# Tuning an antibody Fv against PhoP

The binder covers a largely helical surface near the C-terminal end of its target, where hydrophobic patches lie among acidic and polar side chains. The target is the alkaline phosphatase synthesis transcriptional regulatory protein PhoP from Pirellulaceae, and the binder is an antibody Fv.

Target sequence: MSRSTNAKILLVEAERVLADLTAFRLELLGYDLTVVSEGAQARDYLRRSPIDLMIVDTKLPEGDGIEWLTELRLEFKADDFPVMMFSLDPSLESVRRAILAGAQDYLITPFDPTVLEEKVQNLLMLGVTA

Starting design: VH: QVKLVESGGGVVQPGRSLRLSCEASGFTSPLDQYHWVRQAPGKGLEWVAVILLLTGRKYYADSVKGRFTISRDNSKNTVFMQMDSLRAEDTAVYYCHRIALRRRKSFYYWGQGTLVTVSS VL: DIQMTQSPSTLSASVGDRVTITCRASQFIFAFLAWYQQKPGKAPKLLIYKISKLASGVPSRFSGSGSETHFTLTISSLQPDDVATYYCQEGSNYPWTFGQGTKVEIK

Predicted structure:
């Protein structure tokens, strides 16, 4: 597989249907998906493997994914990889919290798959230097 | 040293058509994007259209929807814009703008522009 | 559609002055804000991406900042080579939108 076209995406999502559909759509575009269901699994993976983008739900088994991201960003900076939040919460306050925690985009679930695909492409371009 | 060369500009009467071409040299990635950006004389930049190579999806500014069509010829590494039902307000320099991903870097390429003048 | 409003439209300053250009978005655009520089007769050039990151080869006197809907481009010490028109641009959703531009001149 070509490394220049197979960007590595880490999906942190406990809802199986959402995780499966997201992974399926992104894998069809040639991305390399790793799916984990818990923040602890994601942190362990990140310590062993570089990624190009993380997608993480605001609802994790451990609790608030936004607070989890705040702590993660002490170890992994925005320049290491961009983060998109998945969330049921459309409020501006939740979006502001996510940005302050170190996220670069926010996608309200459920979503149109074309919106997912476009945001992922934009974030991958954002995560590289110009 | 990627180069973008626009062609197809000219002087036409309102209601007529022109086809712009943007020929790119060098490598093309599935993550590359090709945009058209125009600038009327003495005015600012206006985004016009994009083709996203990964999905083949196309988007247009409201001012040109239904009249302009962006397309691509993969075999020649060329992007086109068919401009139909031209109006005086379409008078502008049209830039081809490529955003390319290579080796975990992005590159922002601009062509030299091609002038389209729509006048009676 | 997102609207991008730049101010001022024209700015005259002396060499060595600190120059600030502002850009306001009509809605959240997250990190998808860029600044372009355009000199007369030339194509635009990327100056800043991701709100605050300098593109390759851009002098360190340029900086970008902002969040949510308010963004600034700063030139810490204006040089003759900085005479140009500057545009902010959002890329969060299609259609993309440029600000109206700010023409920077030397007194």
């Amino acid at each position: 597989m070509s490394r220049s076209t197979n960007a590595k995406i880490l999906l942190v999502e406990a809802e199986r249907v959402l995780a499966d559909l997201t992974a399926f759509r992104l894998e069809l575009l040639g991305y390399d998906l790793t799916v984990v269901s818990e923040g602890a699994q994601a942190r362990d993976y990140l310590r062993r493997s570089p990624i190009d983008l993380m997608i993480v739900d605001t609802k994790l088994p451990e609790g608030d994914g936004i607070e989890w991201l705040t702590e993660l960003r002490l170890e992994f900076k925005a320049d290491d990889f961009p983060v998109m939040m998945f969330s049921l919460d459309p409020s501006l306050e939740s979006v502001r919290r996510a940005i302050l925690a170190g996220a670069q985009d926010y996608l309200i679930t459920p979503f149109d798959p074309t919106v997912l695909e476009e945001k992922v492409q934009n974030l991958l371009m954002l995560g590289v230097t110009a | 040293q990627v180069k973008l060369v626009e062609s197809g500009g000219g002087v036409v009467q309102p209601g007529r058509s022109l086809r712009l071409s943007c020929e790119a040299s060098g490598f093309t990635s599935p993550l590359d994007q090709y945009h058209w950006v125009r600038q009327a004389p003495g005015k600012g930049l206006e985004w016009v259209a994009v083709i996203l190579l990964l999905t083949g999806r196309k988007y247009y500014a409201d001012s040109v929807k239904g009249r302009f069509t962006i397309s691509r010829d993969n075999s020649k590494n060329t992007v086109f814009m068919q401009m139909d039902s031209l109006r005086a307000e379409d008078t502008a320099v049209y830039y081809c703008h490529r955003i390319a991903l290579r080796r975990r870097k992005s590159f922002y390429y601009w062509g030299q522009g091609t002038l389209v003048t729509v006048s009676s | 559609d997102i609207q991008m409003t730049q101010s001022p439209s024209t700015l005259s300053a002396s060499v060595g002055d600190r120059v600030t250009i502002t850009c306001r978005a009509s809605q959240f655009i997250f990190a998808f804000l860029a600044w372009y520089q355009q000199k007369p007769g030339k194509a635009p050039k990327l100056l800043i991406y991701k709100i605050s990151k300098l593109a390759s080869g851009v002098p360190s006197r340029f900086s970008g900042s902002g969040s949510e809907t308010h963004f600034t481009l700063t030139i810490s010490s204006l040089q003759p080579d900085d005479v140009a028109t500057y545009y902010c641009q959002e890329g969060s959703n299609y259609p993309w939108t440029f600000g109206q531009g700010t023409k920077v001149e030397i007194k």

Numbering runs sequentially along each chain and follows no antibody scheme. Every structure and effect on binding here is a computed estimate, presumably reasonable but never measured. Each round mutates the baseline, meaning the best design so far.

## Round 1

Heavy-chain D32 has no steady target contact, while heavy-chain L54 rests against target L29, Y31 and Q121. Does changing D to H at position 32 and L to R at position 54 impair binding?

Prediction: Yes, severely, and the baseline stays. No reliable pose emerges. Arginine may suit leucine's largely hydrophobic patch poorly, but neither mutation is tested alone.

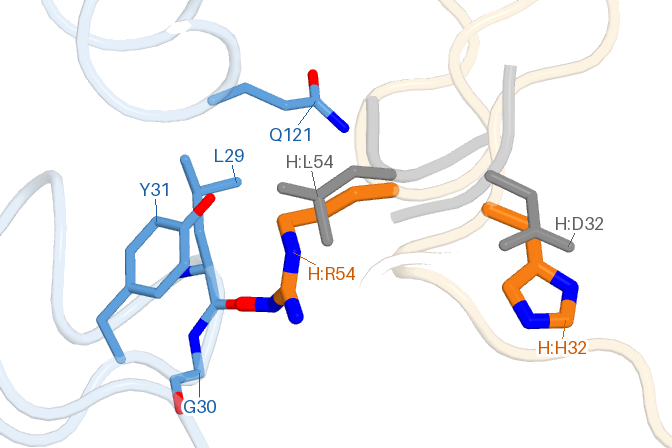
Heavy-chain L to R at position 54 and D to H at position 32, with old side chains gray, new ones orange, and target L29, Y31 and Q121 blue. Dashes in these pictures mark polar contacts in a single prediction; the description keeps to bonds found in a majority of the models.

## Round 2

Light-chain A31 grazes target Q104 and L126. Would the binder bind better or worse after A to F at position 31?

Prediction: Worse, apparently, so the mutation is set aside. The ring lies against target Q104, but heavy-chain L101 and light-chain Y49 lose contacts with the target's tail, V128 to A130. Fitting the ring may shift this design's hold on the tail.

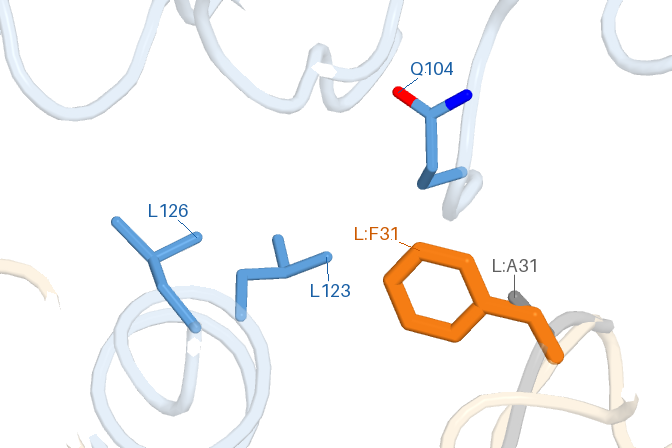
Light-chain A to F at position 31, with target Q104, L123 and L126.

## Round 3

Heavy-chain L52 only brushes target Q121, and heavy-chain L101 leans on target M125 and V128. Is L to R at both positions 52 and 101 an upgrade for binding?

Prediction: Yes, it's an upgrade, and both carry forward. Heavy-chain R52 forms a salt bridge with target E118 and hydrogen bonds to Q121 and N122. Heavy-chain R101 pairs with target D52, bonds to the L124 backbone and still touches M125. Arginine probably suits these sites by reaching acidic partners while its long stem packs, though the credit cannot be divided.

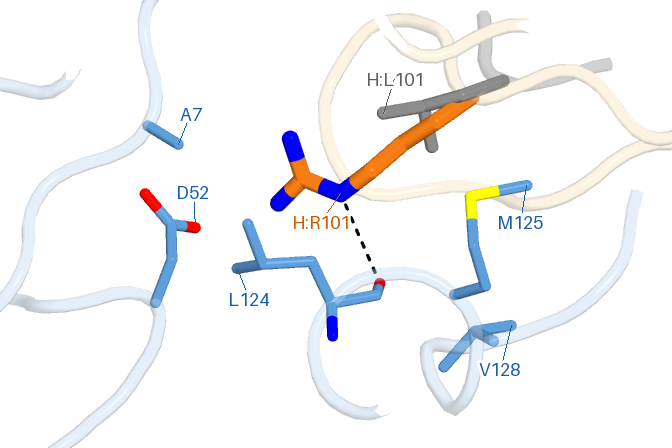
Heavy-chain L to R at position 101, with target D52, L124, M125 and V128.

## Round 4

Heavy-chain P30 touches target T5, and heavy-chain R101 engages target D52, L124 and M125. How does a variant with P to Q at position 30 and R to Y at position 101 compare with the baseline?

Prediction: It is expected to bind far more weakly and is dropped. Tyrosine keeps the packing but loses the salt bridge and backbone hydrogen bond, while glutamine hardly reaches the target. The missing charge is a plausible cause, as is a loop loosened by losing proline.

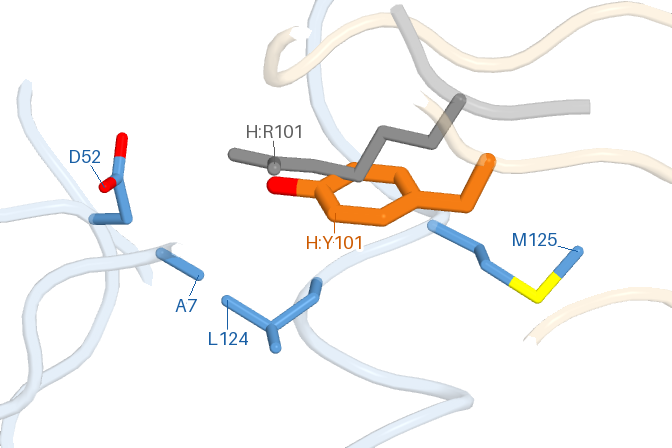
Heavy-chain R to Y at position 101, with target D52, L124 and M125.

## Round 5

Light-chain G91 makes only glancing contact with target N122. Does G to Y at position 91 impair binding?

Prediction: Yes, badly, so glycine stays. The complex has no dependable modelled arrangement. A large, rigid ring may not fit here.

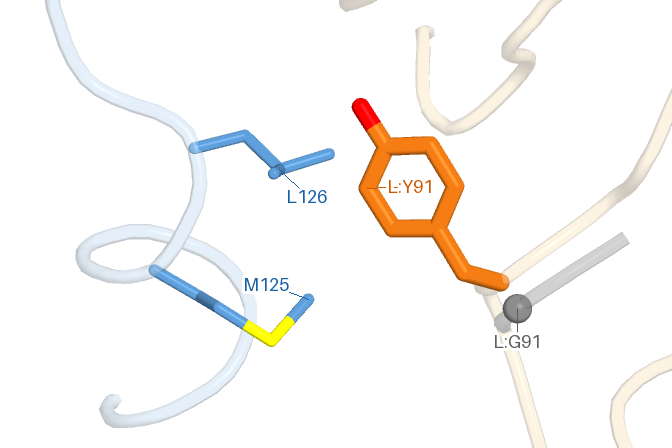
Light-chain G to Y at position 91, with target M125 and L126.

## Round 6

Heavy-chain L31 nestles against target T5 and Y31. Would binding be better or worse after L to Q at position 31?

Prediction: Much worse, and leucine is kept. Glutamine hydrogen bonds to target Y31, but leucine's packing disappears and heavy-chain T55 leaves target L29. One polar bond seemingly cannot repay the lost hydrophobic contact.

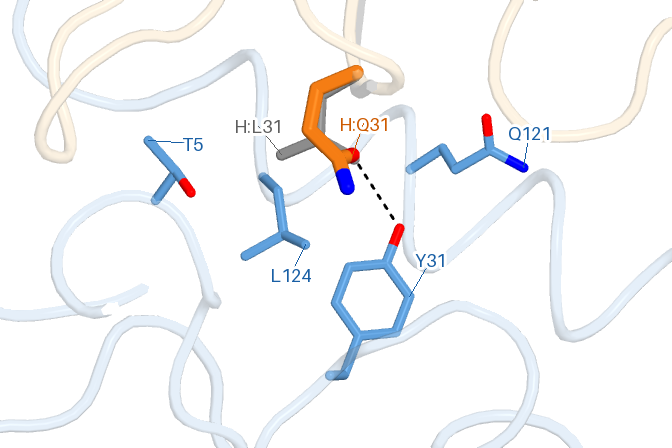
Heavy-chain L to Q at position 31, with target T5, Y31, Q121 and L124.

## Round 7

In the present baseline, light-chain A31 sits against target Q104. Is A to F at position 31 an upgrade for binding?

Prediction: Yes, and it joins the baseline. The ring contacts target I99 as well as Q104, without the losses at the tail seen in round 2. The two backgrounds differ only by the heavy-chain arginines, which may steady the complex enough to accommodate it.

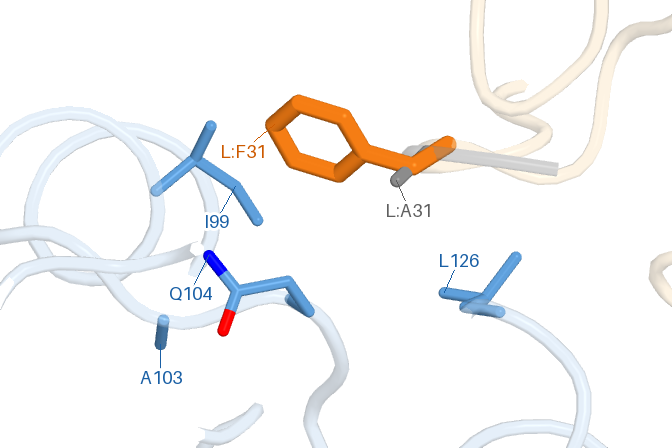
Light-chain A to F at position 31, with target I99, A103, Q104 and L126.

## Round 8

Light-chain G91 still just skims target N122. How does the variant with G to L at position 91 bind compared with the baseline?

Prediction: About as the baseline does, so it is not adopted. Leucine reaches target L126, while the heavy chain loses contacts with target T5 and A130, perhaps cancelling the gain. The site seems to have room for an aliphatic side chain.

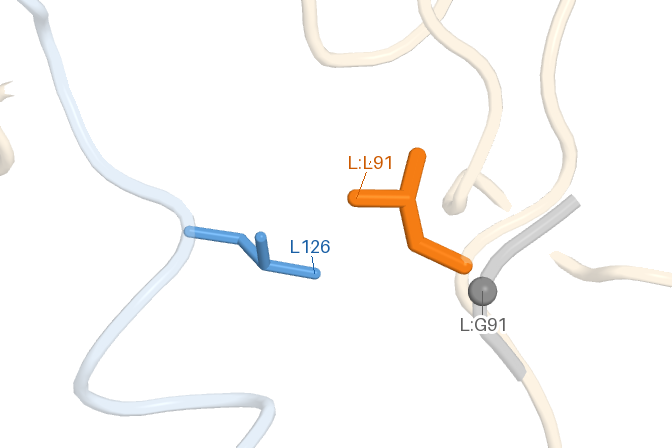
Light-chain G to L at position 91, with target L126.

## Round 9

Heavy-chain Y108 lies against target T129. Does Y to F at position 108 impair binding?

Prediction: Yes, modelled binding is impaired, and tyrosine stays. Phenylalanine keeps the same contact. Elsewhere, heavy-chain P30 leaves target T5 and light-chain K50 gains a bond to the target's L126 backbone. These contacts do not explain why the hydroxyl matters.

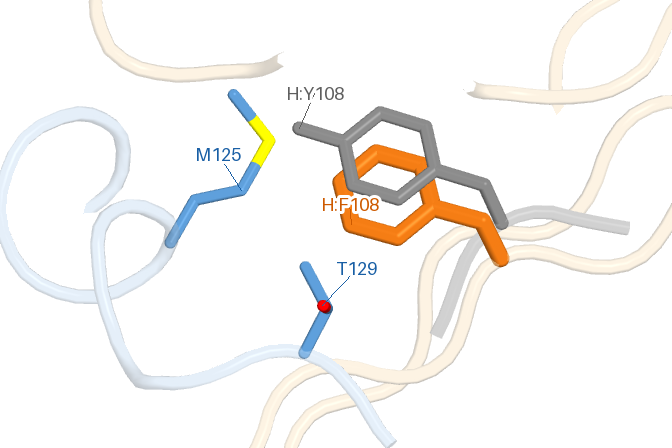
Heavy-chain Y to F at position 108, with target M125 and T129.

## Round 10

Heavy-chain D32 and light-chain N93 lack steady target contacts, while light-chain G91 and S92 graze target N122. The heavy chain takes D to S at position 32. The light chain takes G to L at position 91, S to Y at position 92 and N to V at position 93. Would binding be better or worse?

Prediction: Better, and all four carry forward. Light-chain Y92 hydrogen bonds to target D105 and K119, and light-chain L91 meets target L126. Heavy-chain S32 scarcely touches the target, and light-chain V93 makes no lasting contact. Since the leucine alone changes little, tyrosine's reach is an attractive explanation, though it is not isolated.

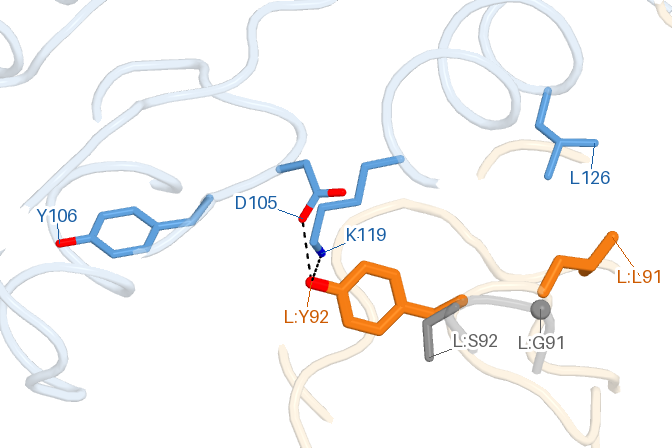
Light-chain S to Y at position 92 and G to L at position 91, with target D105, Y106, K119 and L126.

## Round 11

Heavy-chain R101 holds target D52, L124 and M125. Light-chain Y49 lies along target T129 and A130, bonding to the latter's backbone. Is R to V at position 101 with Y to F at position 49 an upgrade for binding?

Prediction: No, it's a downgrade, and the baseline stands. Valine retains only target M125, and phenylalanine only target A130. Both mutations remove polar bonds and some packing, so either could be responsible.

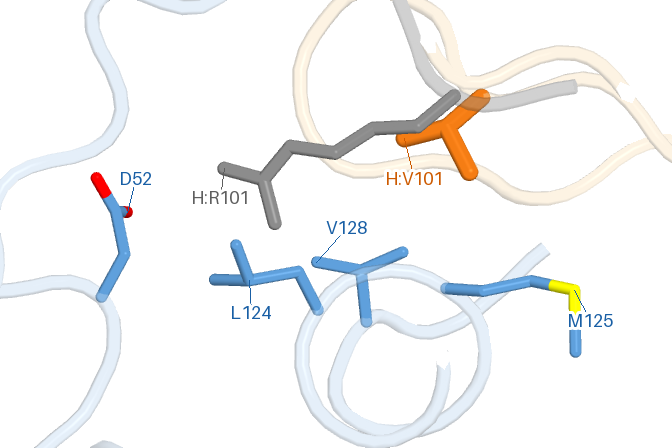
Heavy-chain R to V at position 101, with target D52, L124, M125 and V128.

## Round 12

Heavy-chain R52 bonds to target E118, Q121 and N122. Heavy-chain R57 touches target T114 and pairs with E117, close to the target's like-charged R25. Heavy-chain Y108 touches target A130, and light-chain Y92 bonds to target D105 and K119.

How does binding compare after heavy-chain R to K at position 52, R to Y at position 57 and Y to W at position 108, plus light-chain Y to S at position 92?

Prediction: It is computed to be far weaker, and none is kept. Lysine bonds only to target N122, and serine has no steady contact. The new tyrosine bonds to target E118 and tryptophan adds target L126, but these gains probably cannot offset losing two salt bridges and several hydrogen bonds.

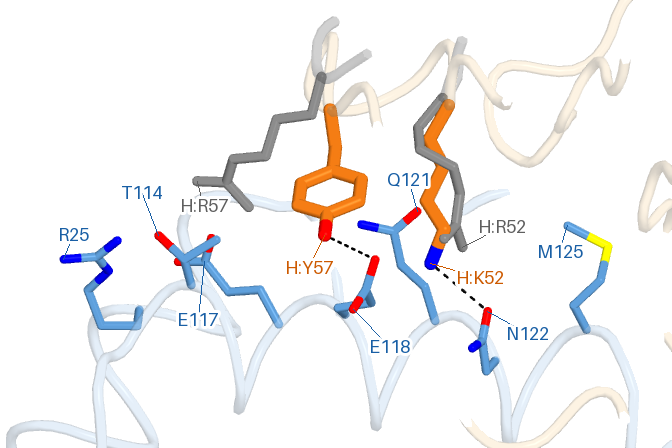
Heavy-chain R to K at position 52 and R to Y at position 57, with target T114, E117, E118, Q121 and N122.

## Round 13

Heavy-chain S29 brushes target S4, heavy-chain R52 and Y59 both engage target E118, and light-chain Y92 bonds to target D105 and K119. Do heavy-chain S to A at position 29, R to D at position 52 and Y to N at position 59, plus light-chain Y to V at position 92, impair binding?

Prediction: Yes, greatly, and the baseline is unchanged. The three new heavy-chain residues make little or no contact, and valine offers only a backbone bond to target N122. Lost bonds and an aspartate near the acidic target E118 may both contribute.

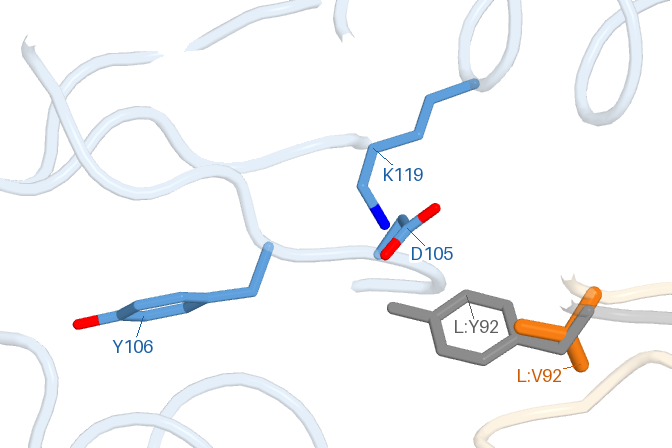
Light-chain Y to V at position 92, with target D105, Y106 and K119.

## Round 14

Heavy-chain R52 bonds to target E118, Q121 and N122, while light-chain F31 rests on target Q104, L123 and G127. Would binding be better or worse after R to S at position 52 and F to E at position 31?

Prediction: Neither, it should be similar, so the baseline stays. Serine bonds to target Q121, and glutamate only grazes target Q104. Heavy-chain Q33 gains a bond and packing with target Q121, which may compensate. Neither the arginine nor the ring appears indispensable in this setting.

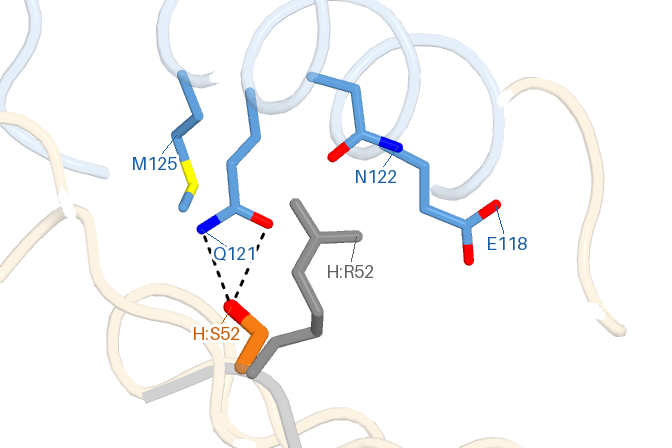
Heavy-chain R to S at position 52, with target E118, Q121, N122 and M125.

## The resulting design

The best design comes from round 10 and is predicted to bind far better than the start, with a confidently modelled interface. It carries heavy-chain S32, R52 and R101, and light-chain F31, L91, Y92 and V93.

Final design: VH: QVKLVESGGGVVQPGRSLRLSCEASGFTSPLSQYHWVRQAPGKGLEWVAVIRLLTGRKYYADSVKGRFTISRDNSKNTVFMQMDSLRAEDTAVYYCHRIARRRRKSFYYWGQGTLVTVSS VL: DIQMTQSPSTLSASVGDRVTITCRASQFIFFFLAWYQQKPGKAPKLLIYKISKLASGVPSRFSGSGSETHFTLTISSLQPDDVATYYCQELYVYPWTFGQGTKVEIK

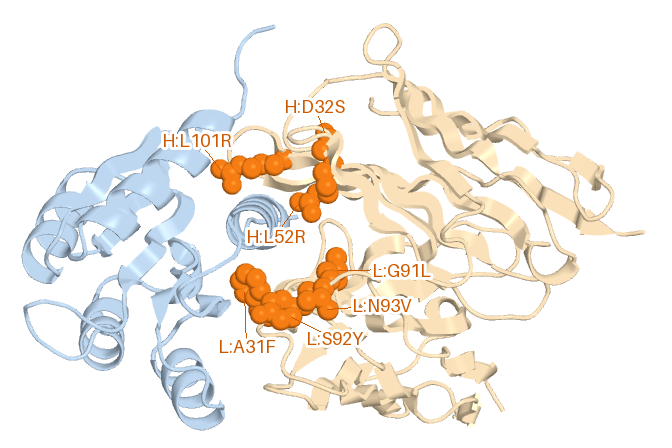
The whole final complex, with the target pale blue, the binder pale orange and side chains that differ from the start as orange spheres.

## What this target wants

The predictions favor hydrophobic packing bordered by long side chains that reach the target's acids. On the heavy chain, that means leucine at 31, probably leucine at 54, tyrosine at 108, and arginine at 101 to pair with target D52. Heavy-chain R52, R57 and Y59 serve target E117 and E118, although serine at 52 is tolerated in one combination.

On the light chain, the favored design places F28, F30 and F32, none of them varied, against target V95, I99, L123 and L126. Light-chain Y92 reaches target D105 and K119, light-chain Y49 holds the tail, and light-chain K50 and K53 pair with target D79. The value of light-chain F31 depends on the rest of the design.

The predictions argue against tyrosine at light-chain 91, glutamine at heavy-chain 31 and phenylalanine at heavy-chain 108. They also disfavor combinations that remove heavy-chain R101 or strip several partners from the target's acidic residues at once.